An Fe2OG dioxygenase domain-containing protein from a Legionellales bacterium is the target here, and its binding site poses a mixed chemical problem. Much of the surface is greasy, but charged residues of both signs are scattered through and around it. A binder has to cover the grease while giving the charges suitable partners. The binder is a nanobody, a single antibody domain that reaches its target mainly through three loops, CDR1, CDR2 and CDR3. Every pose and every binding effect described here is computed, not measured in a laboratory.

Target sequence: MIIITKKSSEITQHISNEEPVIIVKNFIEEDICNHVRKSSHLFTKKNTPKIGNRNKETFWRIDVLPSKVETERIFRTLCIFPNDKLSIVKTTNPIFNKMAEFQDKYLEFGRHINSNIKRRPQILHYPIGGGFFDWHSHKRFPNNYGLILNLSKKDRDFQQGQTEVILENKKVIKLDDYTDIGDLILFRYDLAHRVAPCDPKEDLVFSDKGRWTAVLPLLS
Starting binder sequence: EVQLVESGGGLVQPGGSLRLSCAASGFTFSKYIMSWVRQAPGKGLEWVSYIIQQLGLTNYADSVKGRFTISRDNSKNTLYLQMNSLRAEDTASYYCARLGAGGRRGIVWGQGTLVTVSS

Structure prediction before any mutation:
Amino acid sequence: MIIITKKSSEITQHISNEEPVIIVKNFIEEDICNHVRKSSHLFTKKNTPKIGNRNKETFWRIDVLPSKVETERIFRTLCIFPNDKLSIVKTTNPIFNKMAEFQDKYLEFGRHINSNIKRRPQILHYPIGGGFFDWHSHKRFPNNYGLILNLSKKDRDFQQGQTEVILENKKVIKLDDYTDIGDLILFRYDLAHRVAPCDPKEDLVFSDKGRWTAVLPLLS
Amino acid sequence: EVQLVESGGGLVQPGGSLRLSCAASGFTFSKYIMSWVRQAPGKGLEWVSYIIQQLGLTNYADSVKGRFTISRDNSKNTLYLQMNSLRAEDTASYYCARLGAGGRRGIVWGQGTLVTVSS
């Protein structure tokens, strides 16, 4: 159902069992998570956001999508290009390198045979005042499991705005009830999931508060 | 009762200009991201522009950048779209949208106003 482990050595068994949710406790130290979160916010203050997807260099954008054919969302996305010579890249590379090593070891054995699959390191920010990502699911290939590193602390940085997953038995699980800053969340990627609106009764503000995550999707 | 009412559409020659207005009521206008979306005949929705007061930020689709300007007047609860150098491909129904949380329930749409660019 929900597997909580402090030891990465147990993860292969849980993935073989197709457990819907696996939480790896204390994957990254809290002080590193706070530094990444605050540095990411500072980057967005000092740089003009881009429109669209630019694959040449590190940038940020606002994802706002009112279209019926795409999942509705309000969040900031920081796209990291690991070879860039920027302080934000130096700050974020250690967490993405550890997440990539985890993917290689436990999640993507045969999926790396096809060289067309690439990692896309991203920091996502759901702002206080209604930041969200509505219900959706993904194909299990190439990711199999979604991978989320918590960079925020519930009850300090936000009150509402958890990642939620619908299990096969239709039960809705609020994942941040089981996780803390620095924990790595794995969930079967084809399960319906969302980020609930972040403190939606508050005024909308783009600060270093709200829900911050690091994700490392594999794209073909 | 949240309402958005667009006006200012009409027939205009290529190269002409129009200013669309969207009157908002029933909510605190200044708290929300506002957007313009258009739908050409027989086509899907196309995002045109948004304005995020909290960041002092406006954004535009590439197809309209440099020709269209989004603005808002919080004292009049009104969103604007100034459209210059209009082209035939700008022909569409233009919708005002209030963006918010909760997916489709969080988005409030106006009724639309038709812009026709034709000789």

Residues are numbered sequentially along each chain. In the starting model, the binder's Ile33, Ile52, Gln54, Leu55 and Leu57 cover greasy target residues such as Ile62, Ile74, Leu204 and Phe206. Lys31 pairs with the target's Asp203, and Arg104 with its Glu72. This starting design is the first template, and each round is judged against the template of the moment.

How would you characterise the predicted binding outcome of isoleucine 33 to phenylalanine, glycine 102 to phenylalanine and arginine 104 to glutamine? In the template, Ile33 in CDR1 lies against the target's Ile74 and Leu204. In CDR3, Gly102 grazes Phe132 and Pro197, while Arg104 contacts Lys68 and forms a salt bridge with Glu72. Predicted binding is severely impaired, and the template stays. The model finds no pose it can trust, so there are no new contacts to read. One plausible factor is that neutral glutamine cannot keep the salt bridge to Glu72.

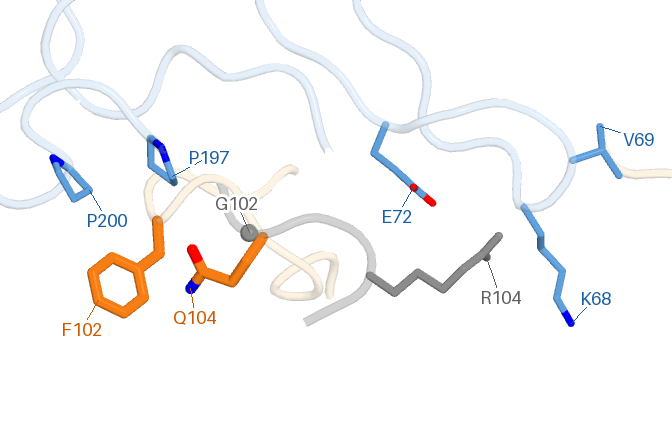
Arginine 104 to glutamine and glycine 102 to phenylalanine, old side chains gray and new ones orange, near the target's Lys68, Val69, Glu72, Pro197 and Pro200 in blue, with the variant laid onto the earlier design's pose. Throughout, dashed lines are the polar contacts of just the one model drawn; a bond that most other predictions lack is treated as absent in the text.

May I ask whether the variant with leucine 99 to isoleucine and alanine 101 to proline is predicted to bind less or more avidly than the template? Both residues are in CDR3. Leu99 has only a slight contact with the target's Val64, and Ala101 rests on Pro197. More avidly, the model says, so both mutations enter the template. Ile99 now packs against Pro66 and Ile74, and Pro101 reaches Gly130 as well as Pro197. The likely reason is the extra nonpolar contact, though the two mutations are not separated.

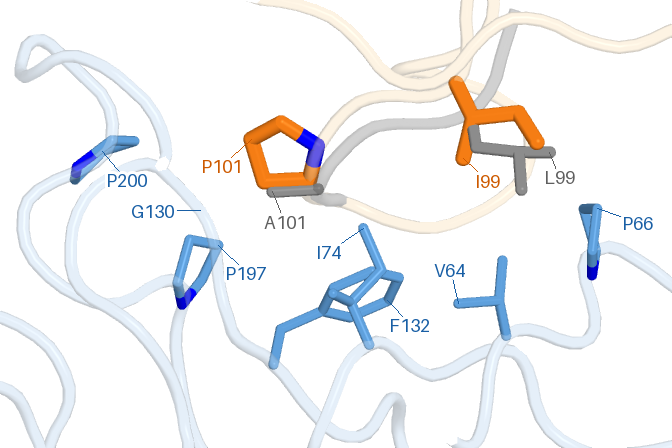
Alanine 101 to proline and leucine 99 to isoleucine, near the target's Val64, Pro66, Ile74, Gly130, Phe132, Pro197 and Pro200.

With leucine 57 to glycine and arginine 104 to asparagine, is predicted binding tightened or loosened? Leu57, in CDR2, covers the target's Pro49 and Ile62. Arg104 holds Glu72 through a salt bridge and a backbone hydrogen bond, although Lys68, a like charge, is close by. Loosened, by the model's reckoning, and the template stands. Gly57 only brushes Ile62, Asn104 has no lasting contact, and the whole pose shifts. Asparagine is uncharged and glycine has no side chain, so lost pairing and lost greasy cover both probably contribute.

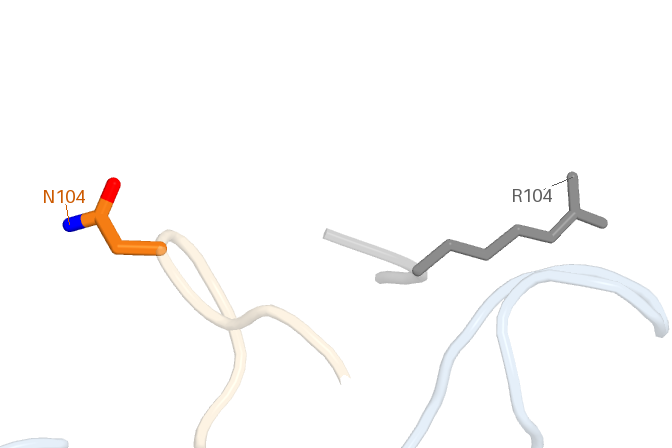
Arginine 104 to asparagine, with the old binder laid onto the new pose and no target residue close enough to be drawn.

How would you characterise the predicted outcome of tyrosine 50 to phenylalanine, glycine 100 to phenylalanine and proline 101 to leucine? Tyr50, in CDR2, packs on the target's Val64. Gly100 lightly touches Ile74 and Phe132, and Pro101 sits on Gly130 and Pro197. Binding is predicted to be impaired, and nothing is carried forward. Phe50 adds Ile62 to its contacts, and Leu101 gains Ile74 and Leu204 but gives up Pro197. Phe100 finds no steady partner. The contacts alone do not explain the loss.

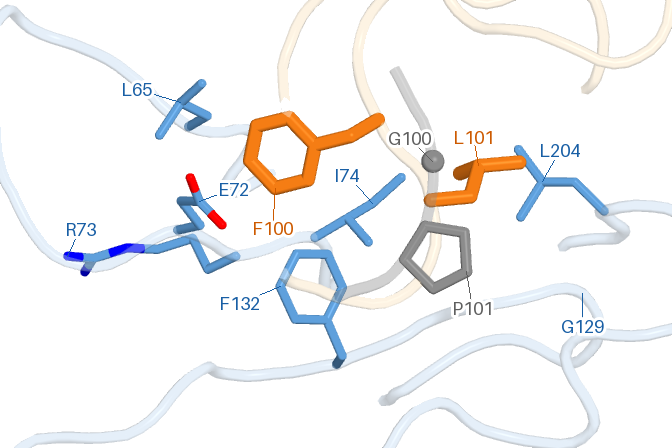
Proline 101 to leucine and glycine 100 to phenylalanine, near the target's Leu65, Glu72, Arg73, Ile74, Gly129, Phe132 and Leu204.

Does the variant with tyrosine 50 to isoleucine, glycine 100 to serine and glycine 103 to aspartate bind less or more avidly than the template in the model? Tyr50 still covers Val64, and Gly100 still grazes Ile74 and Phe132. Gly103, further along CDR3, lies near the target's Glu72, Phe132 and Asp134. Less avidly, so the template is kept. Ile50 holds Val64, but Ser100 and Asp103 have no steady contact, and Arg104 loses its backbone hydrogen bond to Glu72. A new negative charge near Glu72 and Asp134 is probably unwelcome.

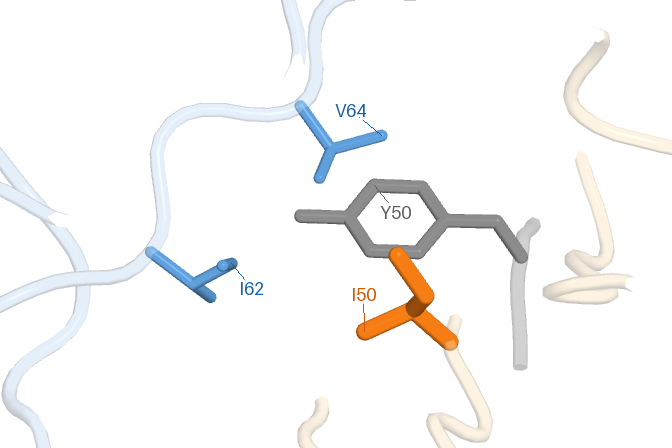
Tyrosine 50 to isoleucine, near the target's Ile62 and Val64.

With glutamine 53 to asparagine, glycine 102 to valine and isoleucine 107 to threonine, is predicted binding tightened or loosened? Gln53, in CDR2, touches nothing steadily. Gly102 skims Phe132, Asp134 and Pro197, and Ile107, late in CDR3, packs on the target's Pro66. Tightened, it seems, and all three mutations join the template. Asn53 and Val102 have no steady contact. Thr107 keeps Pro66 and adds hydrogen bonds to Ser67 and Glu72, while the framework's Trp109 also gains contact with Pro66 and Ser67. Threonine's hydroxyl suits these polar neighbours, which probably helps, though the round does not isolate it.

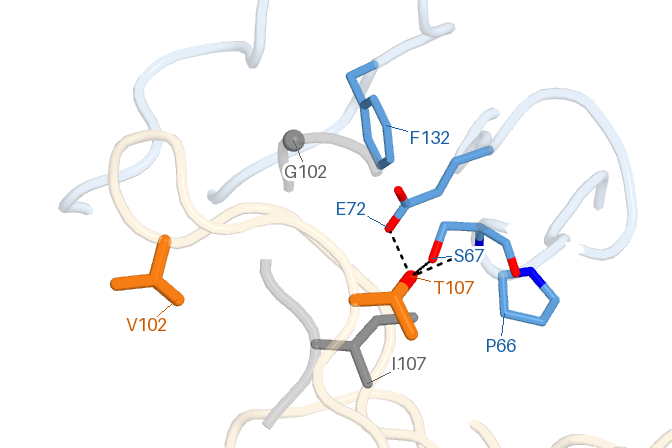
Isoleucine 107 to threonine and glycine 102 to valine, near the target's Pro66, Ser67, Glu72 and Phe132.

How would you characterise the predicted outcome of glutamine 54 to histidine and threonine 107 to arginine? Gln54, in CDR2, lies on the target's Leu204 and Phe206, and Thr107 has the Pro66, Ser67 and Glu72 contacts just described. Binding is predicted to be impaired, and the template is unchanged. His54 swaps Leu204 for Val205 but keeps Phe206. Arg107 merely brushes Ser67, and its hydrogen bonds are gone. Arginine is probably too large to take over the role of a small hydroxyl side chain here.

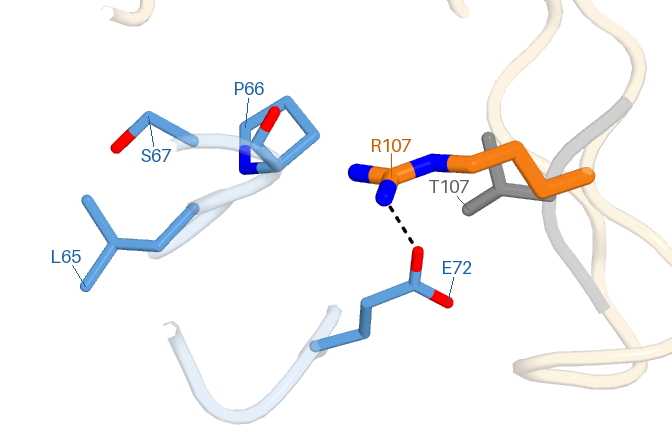
Threonine 107 to arginine, near the target's Leu65, Pro66, Ser67 and Glu72.

Is the variant with isoleucine 33 to phenylalanine, tyrosine 50 to methionine and threonine 107 to serine predicted to bind less or more avidly than the template? Ile33 now covers Val64, Ile74 and Leu204. Tyr50 packs on Ile62 and Val64 and hydrogen-bonds to the backbone of Ile62, and Thr107 keeps its bonds to Ser67 and Glu72. Far less avidly, so none of the three is kept. Phe33 holds the same partners, Met50 loses Ile62, and Ser107 keeps hydrogen bonds but leaves Pro66. The salt bridge from Lys31 to the target's Asp203 also disappears, and losing that charge pairing may account for part of the drop.

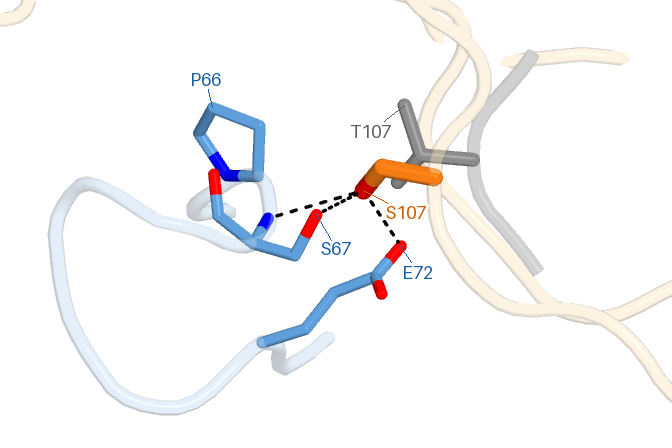
Threonine 107 to serine, near the target's Pro66, Ser67 and Glu72.

With phenylalanine 29 to leucine and arginine 105 to asparagine, is predicted binding tightened or loosened? Phe29 is in CDR1 and Arg105 in CDR3, and neither has a steady contact with the target. Tightened, by the model's estimate, and both mutations are carried forward. The new side chains do not touch the target either. Elsewhere, Leu55 gains the target's Trp60 while Trp109 loses its packing on Ser67. The contacts give no clear reason for the gain.

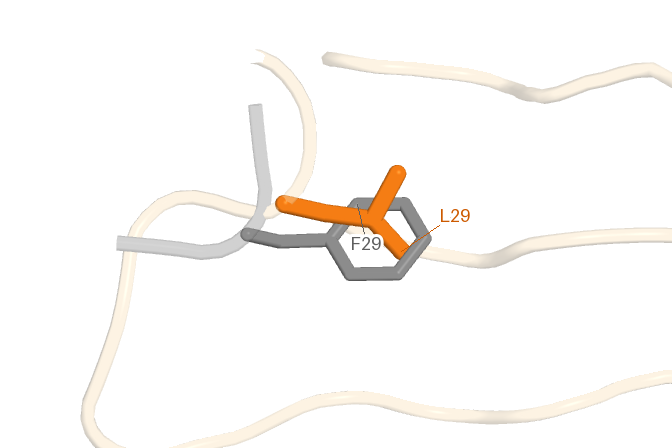
Phenylalanine 29 to leucine, with no target residue close enough to be drawn.

How would you characterise the predicted outcome of glutamine 54 to serine, isoleucine 99 to phenylalanine and glycine 100 to alanine? Gln54 covers Leu204 and Phe206. Ile99 now nestles among the target's Val64, Leu65, Pro66 and Ile74, with Gly100 grazing Glu72, Ile74 and Phe132. Binding is predicted to be badly impaired, and the template remains. Phe99 keeps all four partners and Ala100 most of its light contacts, but Ser54 has only a hydrogen bond to the backbone of Leu204. Serine is probably too short to replace glutamine's packing.

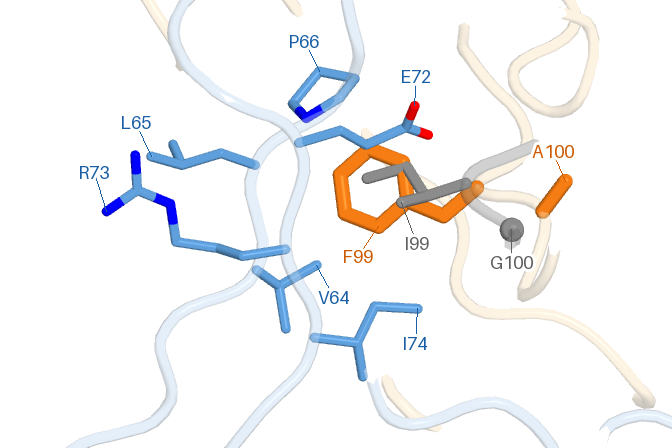
Isoleucine 99 to phenylalanine and glycine 100 to alanine, near the target's Val64, Leu65, Pro66, Glu72, Arg73 and Ile74.

Would the variant with isoleucine 33 to glutamine, glutamine 54 to phenylalanine and proline 101 to valine bind less or more avidly than the template, according to the model? Ile33 sits against Val64, Ile74 and Leu204, Gln54 against Leu204 and Phe206, and Pro101 against Gly130 and Pro197. Far less avidly, and the template holds. No trustworthy pose emerges, so the new contacts are unknown. Placing polar glutamine where Ile33 meets three greasy target residues is a likely contributor.

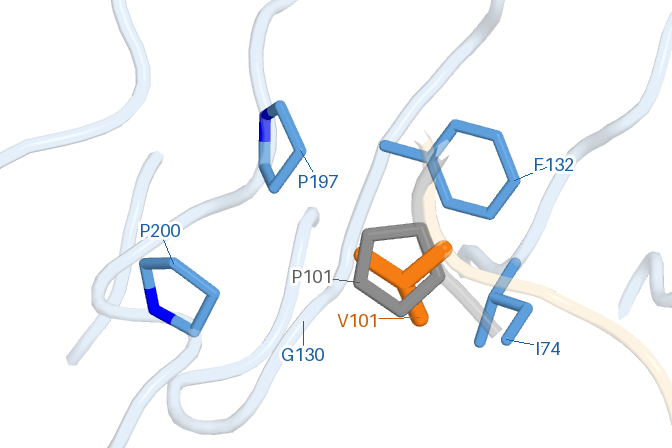
Proline 101 to valine, near the target's Ile74, Gly130, Phe132, Pro197 and Pro200.

With isoleucine 33 to leucine, tyrosine 50 to serine and leucine 55 to tyrosine, is predicted binding tightened or loosened? Ile33 has the same three greasy partners, Tyr50 packs on Ile62 and Val64, and Leu55, in CDR2, covers the target's Trp60 and Phe206. Loosened, and by a wide margin, so the template is kept. Leu33 retains its partners, but Ser50 barely reaches Val64. Tyr55 stays on Phe206, with a hydrogen bond to its backbone, yet leaves Trp60. The Lys31 to Asp203 salt bridge is lost too. Small, polar serine probably gives too little greasy cover.

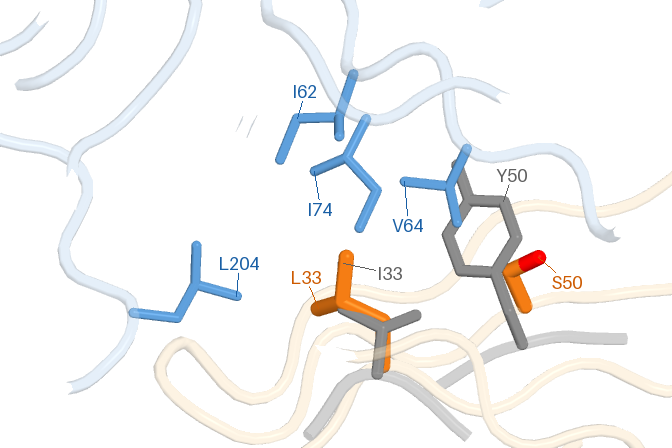
Isoleucine 33 to leucine and tyrosine 50 to serine, near the target's Ile62, Val64, Ile74 and Leu204.

How would you characterise the predicted outcome of leucine 57 to glutamine and isoleucine 99 to leucine? Leu57 lies on Pro49 and Ile62, and Ile99 on Val64, Leu65, Pro66 and Ile74. Binding is predicted to be impaired, and neither mutation is kept. Gln57 holds both its partners, while Leu99 lets go of Ile74. Leu55 also trades Trp60 for Ile62. Polar glutamine is probably a poorer match than leucine for the greasy Pro49 and Ile62.

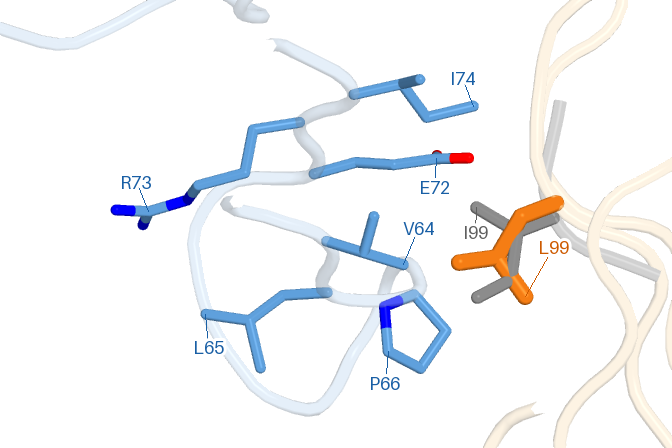
Isoleucine 99 to leucine, near the target's Val64, Leu65, Pro66, Glu72, Arg73 and Ile74.

Does the variant with glycine 100 to lysine, valine 102 to methionine and glycine 106 to glutamine bind less or more avidly than the template in the model? All three are in CDR3. Gly100 grazes Glu72, Ile74 and Phe132, Val102 touches Pro197 lightly, and Gly106 brushes Glu72. Less avidly, so the template stays. Met102 packs on the target's Pro200 and Lys201, Lys100 only skims Pro200, and Gln106 still just brushes Glu72. Meanwhile Thr107 loses its backbone hydrogen bond to Glu72, and Leu55 loses Trp60. The larger side chains probably disturb contacts worth more than those they add.

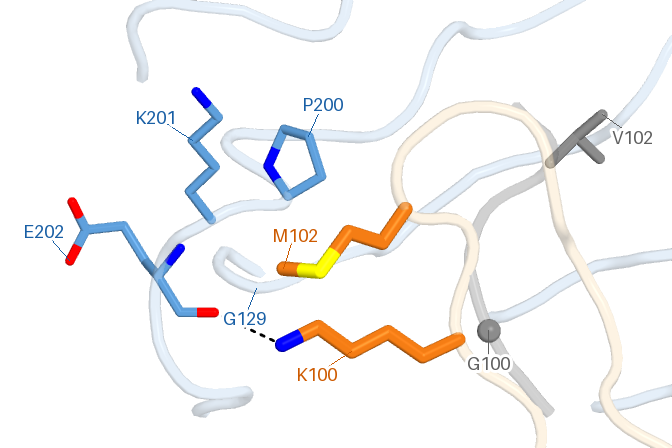
Valine 102 to methionine and glycine 100 to lysine, near the target's Gly129, Pro200, Lys201 and Glu202, with the old binder laid onto the new pose.

With tyrosine 50 to threonine, isoleucine 99 to tyrosine and valine 102 to isoleucine, is predicted binding tightened or loosened? Tyr50 packs on Ile62 and Val64, Ile99 on its four partners, and Val102 lightly on Pro197. Loosened, the model suggests, and nothing changes in the template. Tyr99 keeps all four partners and Ile102 gains Pro200, but Thr50 has no steady contact. Threonine is probably too small to stand in for tyrosine's broad ring.

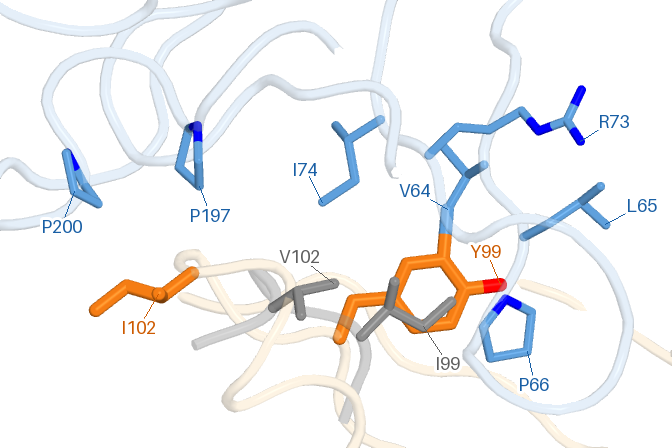
Isoleucine 99 to tyrosine and valine 102 to isoleucine, near the target's Val64, Leu65, Pro66, Arg73, Ile74, Pro197 and Pro200.

The best design is therefore the template formed when leucine 29 and asparagine 105 came in. It also carries Asn53, Ile99, Pro101, Val102 and Thr107, and it is predicted to bind far better than the starting design, through an interface modelled with moderate confidence.

Best binder sequence: EVQLVESGGGLVQPGGSLRLSCAASGFTLSKYIMSWVRQAPGKGLEWVSYIINQLGLTNYADSVKGRFTISRDNSKNTLYLQMNSLRAEDTASYYCARIGPVGRNGTVWGQGTLVTVSS

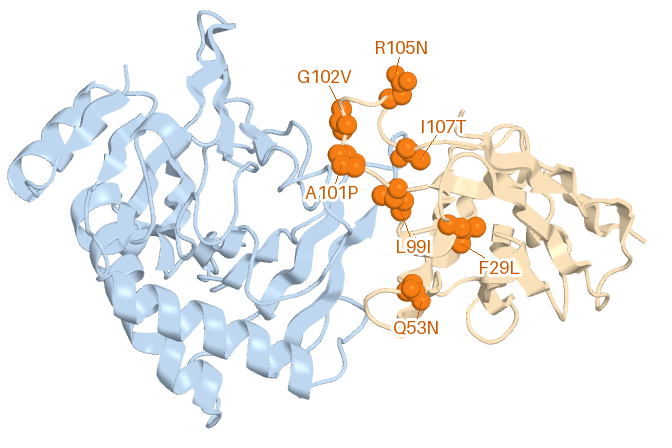
The whole complex of the best design, target pale blue and binder pale orange, with the side chains that differ from the start as orange spheres.

What does this target want from a binder? The predictions favor greasy side chains at 33, 55, 57 and 99, facing the target's strand residues and nearby loops. Isoleucine is the best choice seen at 33 and 99, even though several replacements keep the same partners. Tyrosine suits 50, where all five substitutes tried sit in weaker variants, and glutamine suits 54, where histidine, serine and phenylalanine all do. Proline at 101 fits against Gly130 and Pro197. At 107, threonine combines a small greasy surface with hydrogen bonds to Ser67 and Glu72, and neither arginine nor serine matches it in the variants tried. Lys31 is worth keeping for Asp203, since its salt bridge vanishes in two of the much weaker variants. Arg104 pairs with Glu72 in the early models but is not among the main contacts of the best one, so its case is less certain.

The predictions advise against added bulk or charge at glycine 100, a negative charge at 103, and shrinking residue 50 or 57. Nearly all of this comes from mutations made together, so each lesson about a single position is a lead to test alone, not a settled rule.